The target was the bacterial transcription activator effector binding domain-containing protein from Crenobacter luteus.

Target sequence: MQHKTVASQLVLFRRECLTIPQVAGFADRHCAAIRDEAARCGLAVAGPWIFVSHGLPDNPDQQYWVDFCLPVAPPLDASLADGAALKELEAFSCISETYKGKLADLFAAGYAPLLREAARAGEQLSGQSREVYWRWLGADSPDNCVEIQFGLSRR

Starting minibinder sequence: ELTIARIFLIRFMRTFSILYAQNNDDDDDPEELRRALRRAFREFKEFLREFGFDPDVIDRLERIVRRFRGGKGREDATELARELFAALR

Here is the predicted structure of the unmutated complex.
């Protein structure tokens, strides 16, 4: 578990209100749309995919907000980005754990150690979480690299 | 601790919803999915024990997960999640 502050960054994004079982389907669709928009607008990719979850659903039928984000370099000419879904993804005080491996073990080897350490330390979680996909080679690849982040509440 | 237990459950269920959807159309080994579910639930169970949750609650959660794996026919990840959330409350 690592404490860090992630700097703000410019992202191209799509926002969706969804339930837990719907995440994968929306992720595929929105990442394709974002990639097409970056190419169409001439925006240079500046970092890995970031999936931002807002809030904590209390059950699998409850909807919550997810932003599918792709960091981009600031355009030299603002007209290049006219109509693009751009925003500044805010700075983020968080706890973090990086997981390397297949999707099947993301929970047992990524989320579980991080959340157990957070509980032992008495951390106060804000309700925002992020997944940073430093490397994604498919669900079955042992070479994926995903950083899990849980936001901390202000004092 | 209940707040973090709920986050555990949410992430447990999100992970298995994604894995279930991705393995549904493949010739993938269903035993690999079952092993991953078993590993994940072991971590959740150990968390609940460490933080003093009622053993009867833990036993109910384990029975729910076993039904999902035990050849009861097809159950989707949504129904599993609903049962686990109800049992944790």
């Amino acid at each position: 578990m690592q404490h860090k502050t992630v700097a703000s960054q410019l992202v191209l994004f799509r926002r969706e209100c969804l339930t837990i079982p719907q995440v994968a389907g929306f992720a595929d669709r929105h990442c394709a749309a974002i990639r097409d928009e970056a190419a169409r607008c001439g925006l240079a990719v500046a970092g890995p995919w970031i999936f931002v979850s807002h809030g904590l659903p209390d059950n699998p039928d409850q909807q919550y907000w997810v932003d599918f984000c792709l960091p981009v370099a600031p355009p030299l000419d603002a007209s290049l980005a006219d109509g693009a879904a751009l925003k500044e993804l805010e700075a983020f005080s968080c706890i973090s754990e990086t997981y390397k491996g297949k999707l099947a073990d993301l929970f047992a080897a990524g989320y579980a150690p991080l959340l157990r350490e957070a509980a032992r330390a008495g951390e106060q979680l804000s309700g925002q979480s992020r997944e940073v996909y430093w490397r994604w080679l498919g669900a079955d690849s042992p070479d994926n690299c995903v950083e899990i982040q849980f936001g901390l509440s202000r004092r | 601790e209940l707040t973090i237990a709920r986050i555990f459950l949410i992430r447990f269920m999100r992970t298995f919803s994604i894995l279930y959807a991705q393995n549904n159309d493949d010739d993938d080994d269903p035993e690999e999915l079952r092993r991953a579910l078993r590993r994940a639930f072991r971590e959740f169970k150990e968390f609940l024990r460490e933080f003093g949750f009622d053993p009867d609650v833990i036993d109910r959660l384990e029975r729910i997960v076993r039904r999902f794996r035990g050849g009861k026919g097809r159950e989707d990840a949504t129904e599993l999640a609903r049962e686990l959330f109800a049992a944790l409350r």

All structures and binding effects described here were computational predictions, not measurements.

Trial 1 introduced E1H+T15V into the binder. E1 had no steady target contact, and T15, in helix 1, lay against target F107. Against the target, the pair made for a better predicted binder and became the current lead. H1 reached target A119 and V15 met L106. Replacing a hydroxyl with a methyl probably suited this nonpolar patch, although neither mutation was tested alone.

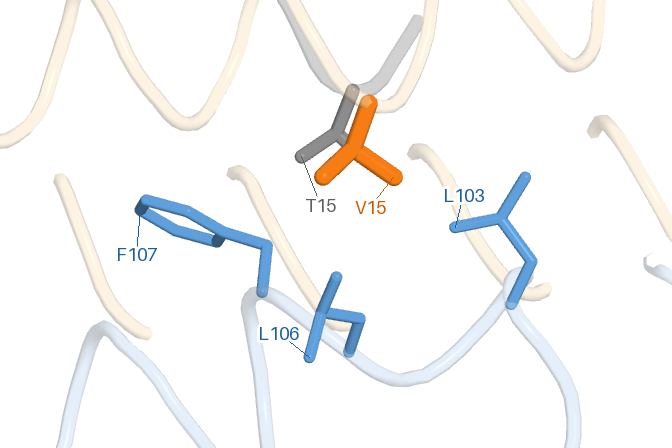
T15V beside target L103, L106 and F107, with the old side chain gray, the new one orange and target residues blue. Throughout, dashed lines are the polar contacts of just the one model drawn; only those that persist from model to model count as bonds in the text.

Trial 2 tested F8A+S17R, both in helix 1. F8 had contacted target F107, A112, L115 and R116, while S17 grazed I20 and P21. Binding was modelled, and the result was a large loss relative to the current lead. A8 retained only F107, and R17 hydrogen-bonded to the target backbone at P21. Binder I18 and L19 lost contacts, suggesting that the helix had shifted, but either mutation could have been responsible.

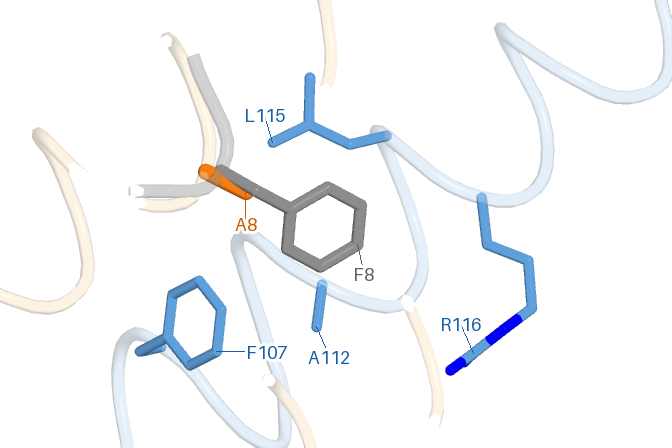
F8A beside target F107, A112, L115 and R116.

Trial 3 made Q22E+A40V. Q22 had skimmed target A139, and A40, in helix 2, rested on F107. So mutated, the binder was predicted to bind much less readily. Both new residues kept the same partners, so their contacts did not explain the drop. A new negative charge near target D140 may have contributed.

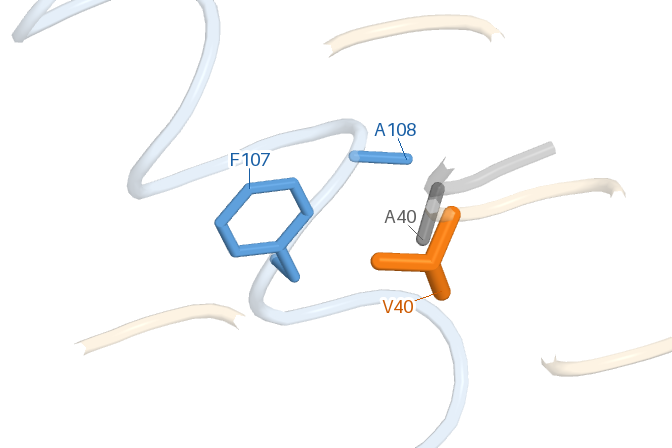
A40V beside target F107 and A108.

Trial 4 combined F8A+I10M+R14Y+E32W. F8 had covered target F107, A112, L115 and R116, and I10 touched I20, L56 and P57. R14 lay against I20 and V23 and formed a salt bridge with E131, while E32 paired with K102. The combination made for a better predicted binder and became the current lead. M10 kept the same partners, Y14 added Y111 and hydrogen-bonded to E131, and W32 met A104. A8 again retained only F107, but binder F44 and F47 reached F107 and L115, perhaps compensating for the missing ring. No single mutation could be credited.

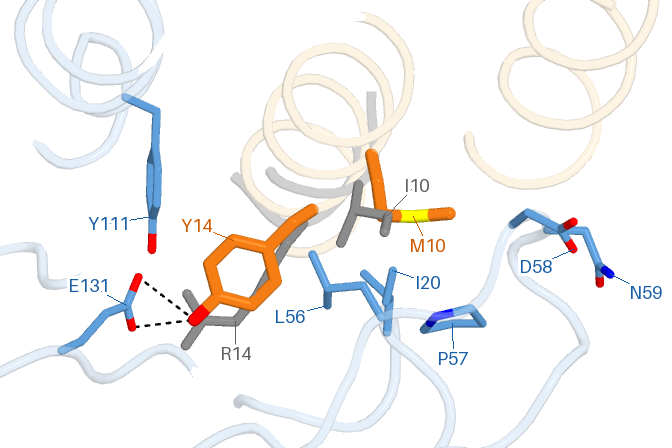
R14Y and I10M among target I20, L56, P57, Y111 and E131.

Trial 5 tested S17R+F51E. S17 had touched target I20, and F51, in helix 2, lay against A119 and R120. The computed result was a large loss of binding relative to the current lead. R17 added P21 and a salt bridge with target D61, whereas E51 hardly reached A119. Losing the aromatic contact plausibly hurt, although S17R had now appeared in two much weaker predictions and was also suspect.

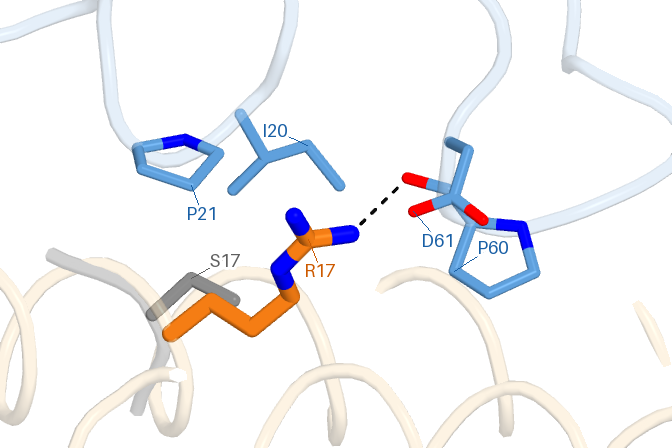
S17R beside target I20, P21, P60 and D61.

Trial 6 made R11I+A40N. R11, in helix 1, had contacted target L56, F107 and Y111 and hydrogen-bonded to Y111 and S129; A40 touched F107. The binder was now expected to bind less readily. I11 added F150 but could form neither hydrogen bond, while N40 bonded to the target backbone at A104 and A108. The likelier cost was leaving polar target groups unpartnered at position 11.

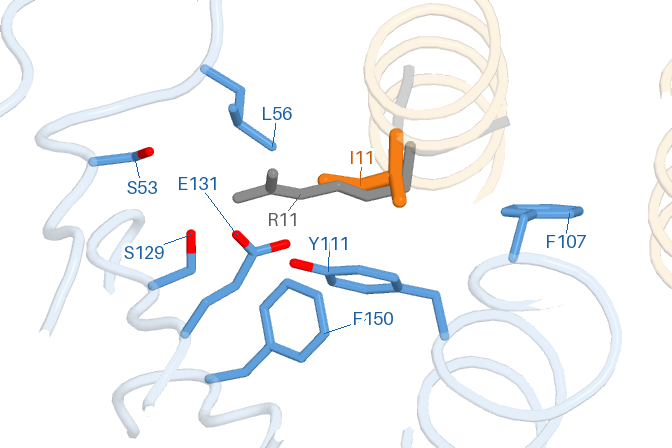
R11I among target L56, F107, Y111, S129 and F150.

Trial 7 introduced Y14W+I18M. Y14 had contacted target I20, V23, Y111 and E131, hydrogen-bonding to the last, and I18 only brushed I20, V23, A24 and L103. The pair left predicted binding about unchanged, and the current lead was kept. W14 retained V23 and Y111, and M18 settled against V23 and A24. Binder R11 picked up a salt bridge with E131, possibly offsetting the lost hydrogen bond.

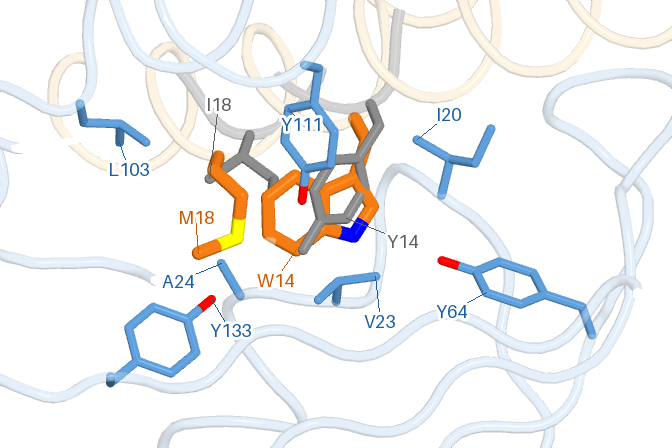
Y14W and I18M near target I20, V23, A24, L103 and Y111.

Trial 8 combined R6Q+A8S+R82M+F85W. R6 had formed a salt bridge with target D58, and A8 touched F107. In helix 4, R82 contacted P60 and paired with D61, while F85 lay against D58. Modelled binding showed a loss relative to the current lead. Q6 had no steady partner, S8 made only marginal contacts, M82 moved to N59 and W85 stayed on D58. Removing both salt bridges to this acidic target loop was a plausible cause.

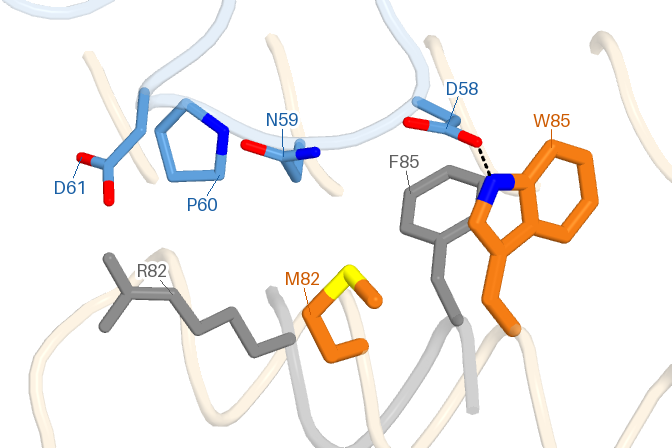
F85W and R82M beside target D58, N59, P60 and D61.

Trial 9 made R11K+L19H. R11 had touched target L56, F107 and Y111, with hydrogen bonds to Y111 and S129, and L19 lay against L103 and A104. The variant was predicted to bind less readily. K11 kept the S129 bond and gained F150, but lost L56 and the bond to Y111. H19 retained its neighbours and bonded to the A104 backbone. Lysine may have reproduced arginine's reach and bonding only partly, or histidine may have been too polar for its site.

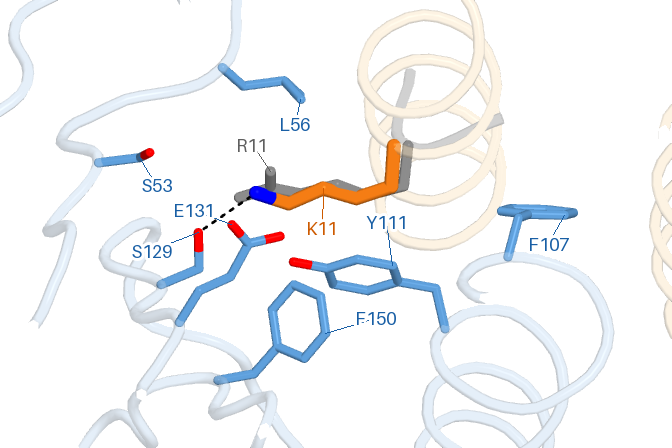
R11K among target L56, F107, Y111, S129 and F150.

Trial 10 tested V15T+E50R. V15 had contacted target L106 and F107, and E50, in helix 2, formed salt bridges with R116 and R120. These mutations made for a much worse predicted binder. T15 touched only L103, and R50 placed a positive charge near R116. Charge repulsion and poorer nonpolar contact probably both contributed.

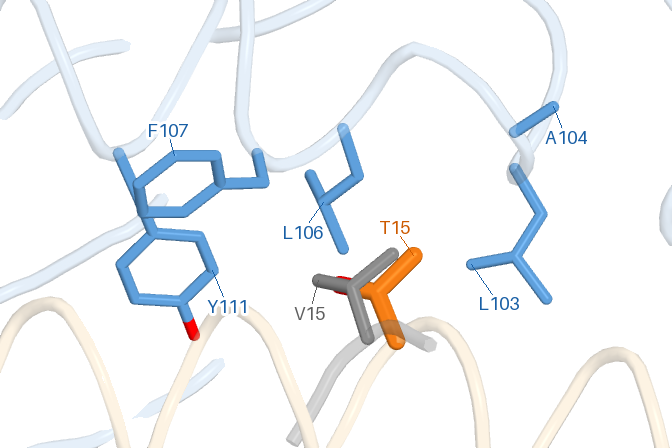
V15T beside target L103, L106 and F107.

Trial 11 introduced V15A+L19K. V15 had lain against target L106 and F107, and L19 against L103 and A104. The computed result was a large loss of binding relative to the current lead. A15 scarcely reached L103 and F107, and K19 left its nonpolar partners to pair with D140. That salt bridge apparently could not replace the hydrophobic contact given up at both positions.

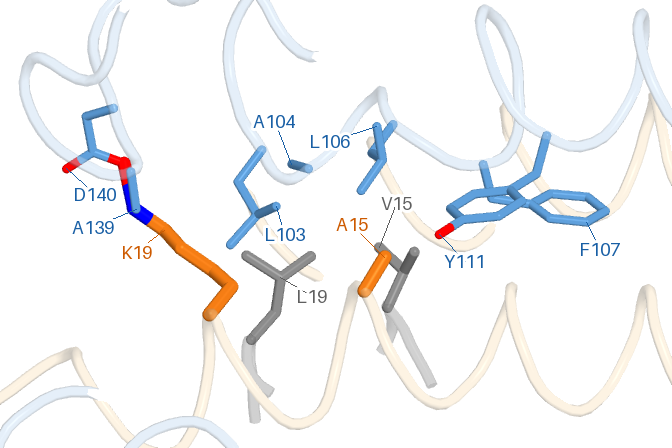
V15A and L19K near target L103, A104, L106, F107 and D140.

Trial 12 made V15T+F51W. V15 had touched target L106 and F107, and F51 touched A119 and R120. The binder was now expected to bind far less readily. T15 kept only F107, and W51 only A119. Threonine's second appearance in a much weaker prediction suggested that valine fitted better, though tryptophan's bulk may also have mattered.

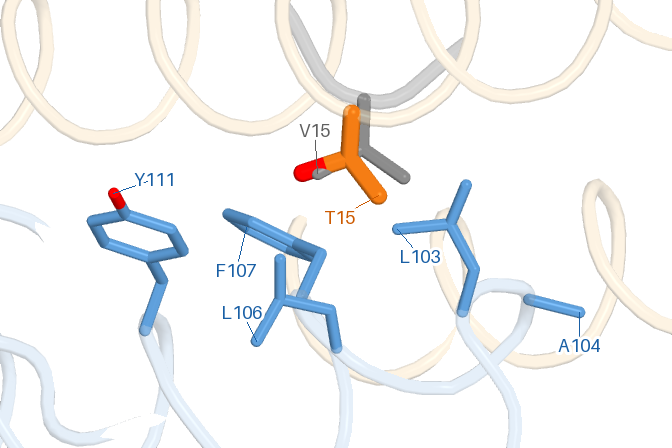
V15T near target L103, A104, L106, F107 and Y111.

Trial 13 combined R11Y+V15L+F44V+T78H. R11 had contacted target L56, F107 and Y111 and bonded to Y111 and S129. V15 touched L106 and F107, F44 touched F107, and T78 touched P60. The set made for a much worse predicted binder. Y11 kept the S129 bond and added F150 but lost the Y111 bond, L15 added L103, V44 stayed on F107, and H78 added P21. The contacts offered no clear explanation, although binder I7 lost F150, perhaps displaced by the tyrosine.

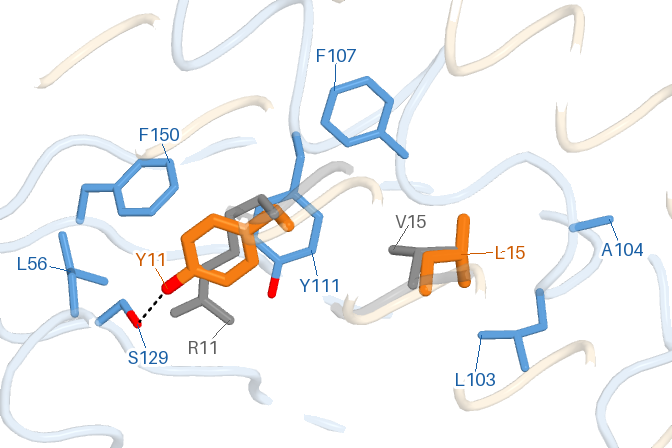
R11Y and V15L among target L56, L103, F107, Y111, S129 and F150.

Trial 14 tested I4P+V15Y. I4, early in helix 1, had contacted target L115, A118 and A119, and V15 contacted L106 and F107. Modelled binding showed a large loss relative to the current lead. P4 retained only A119. Y15 kept L106 and hydrogen-bonded to Y111 and E131, while binder Y14 lost E131. Proline may have disturbed the helix, and the two tyrosines may have competed for one site.

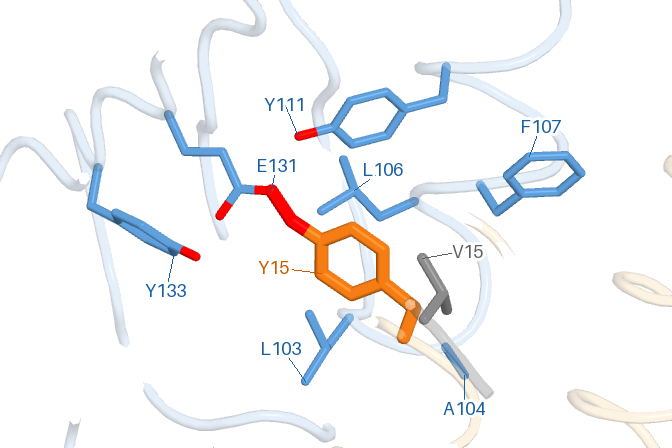
V15Y beside target L106, F107, Y111 and E131.

Trial 15 made H1I+A8W. H1 had only grazed target A119, and A8 touched F107. The variant was predicted to bind much less readily. I1 met A119, and W8 spanned F107, A112, L115 and R116, as the original phenylalanine had. Binder F44 and F47, however, lost F107 and L115, suggesting that the large ring held helix 2 away from the target.

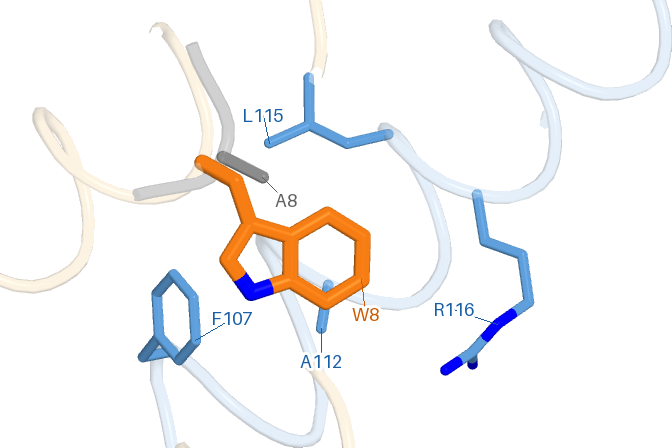
A8W beside target F107, A112, L115 and R116.

Trial 16 introduced Y14R+A40N. Y14 had contacted target I20, V23 and Y111 and hydrogen-bonded to E131, and A40 rested on F107. The pair made for a better predicted binder and became the current lead. R14 restored the original salt bridge with E131 while touching I20 and V23. N40 kept F107 and again bonded to the backbone at A104 and A108. Either could have driven the gain, but the result supported R11I as the likelier liability in trial 6.

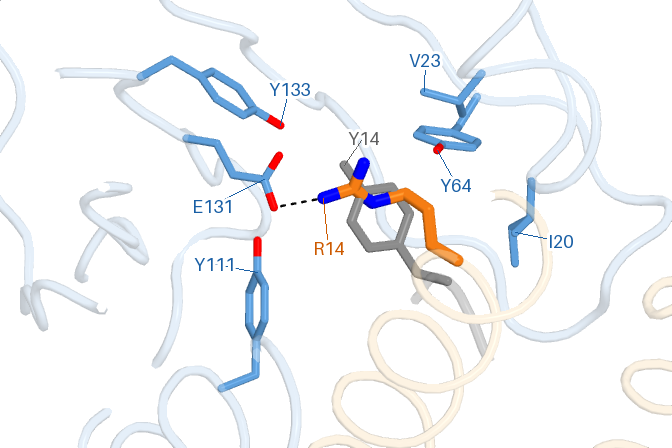
Y14R among target I20, V23, Y111 and E131.

This design was the best overall, with a confidently modelled interface and far better predicted binding than the start. It carried E1H+F8A+I10M+T15V+E32W+A40N, with position 14 returned to arginine.

Final sequence: HLTIARIALMRFMRVFSILYAQNNDDDDDPEWLRRALRRNFREFKEFLREFGFDPDVIDRLERIVRRFRGGKGREDATELARELFAALR

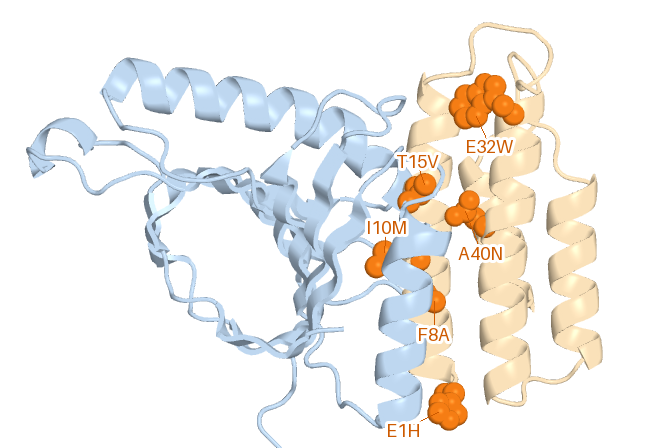
The final complex, with the target pale blue, the binder pale orange and side chains that differ from the start as orange spheres.

Although mutations were always tested in groups, the predictions favored a nonpolar face on binder helix 1, with valine at 15 and leucine at 19 against target L103, A104 and L106, and isoleucines at 4 and 7 against L115. They accommodated alanine at 8, alongside helix 2 phenylalanines at 44, 47 and 51 covering the target helix from F107 to R120. The favored polar residues had specific target partners: arginine at 11 for S129, arginine at 14 for E131 (where aromatics were also tolerated), asparagine at 40 for the A104 and A108 backbone, glutamate at 50 for R116 and R120, and arginine at 82 for D61.

The predictions disfavored variants that replaced R11, V15, L19 or F51, removed the arginines facing the acidic target loop, or put a positive charge opposite target R116. Variants with proline at 4, tryptophan at 8 or arginine at 17 also fared poorly, and added contacts alone did not ensure better predicted binding.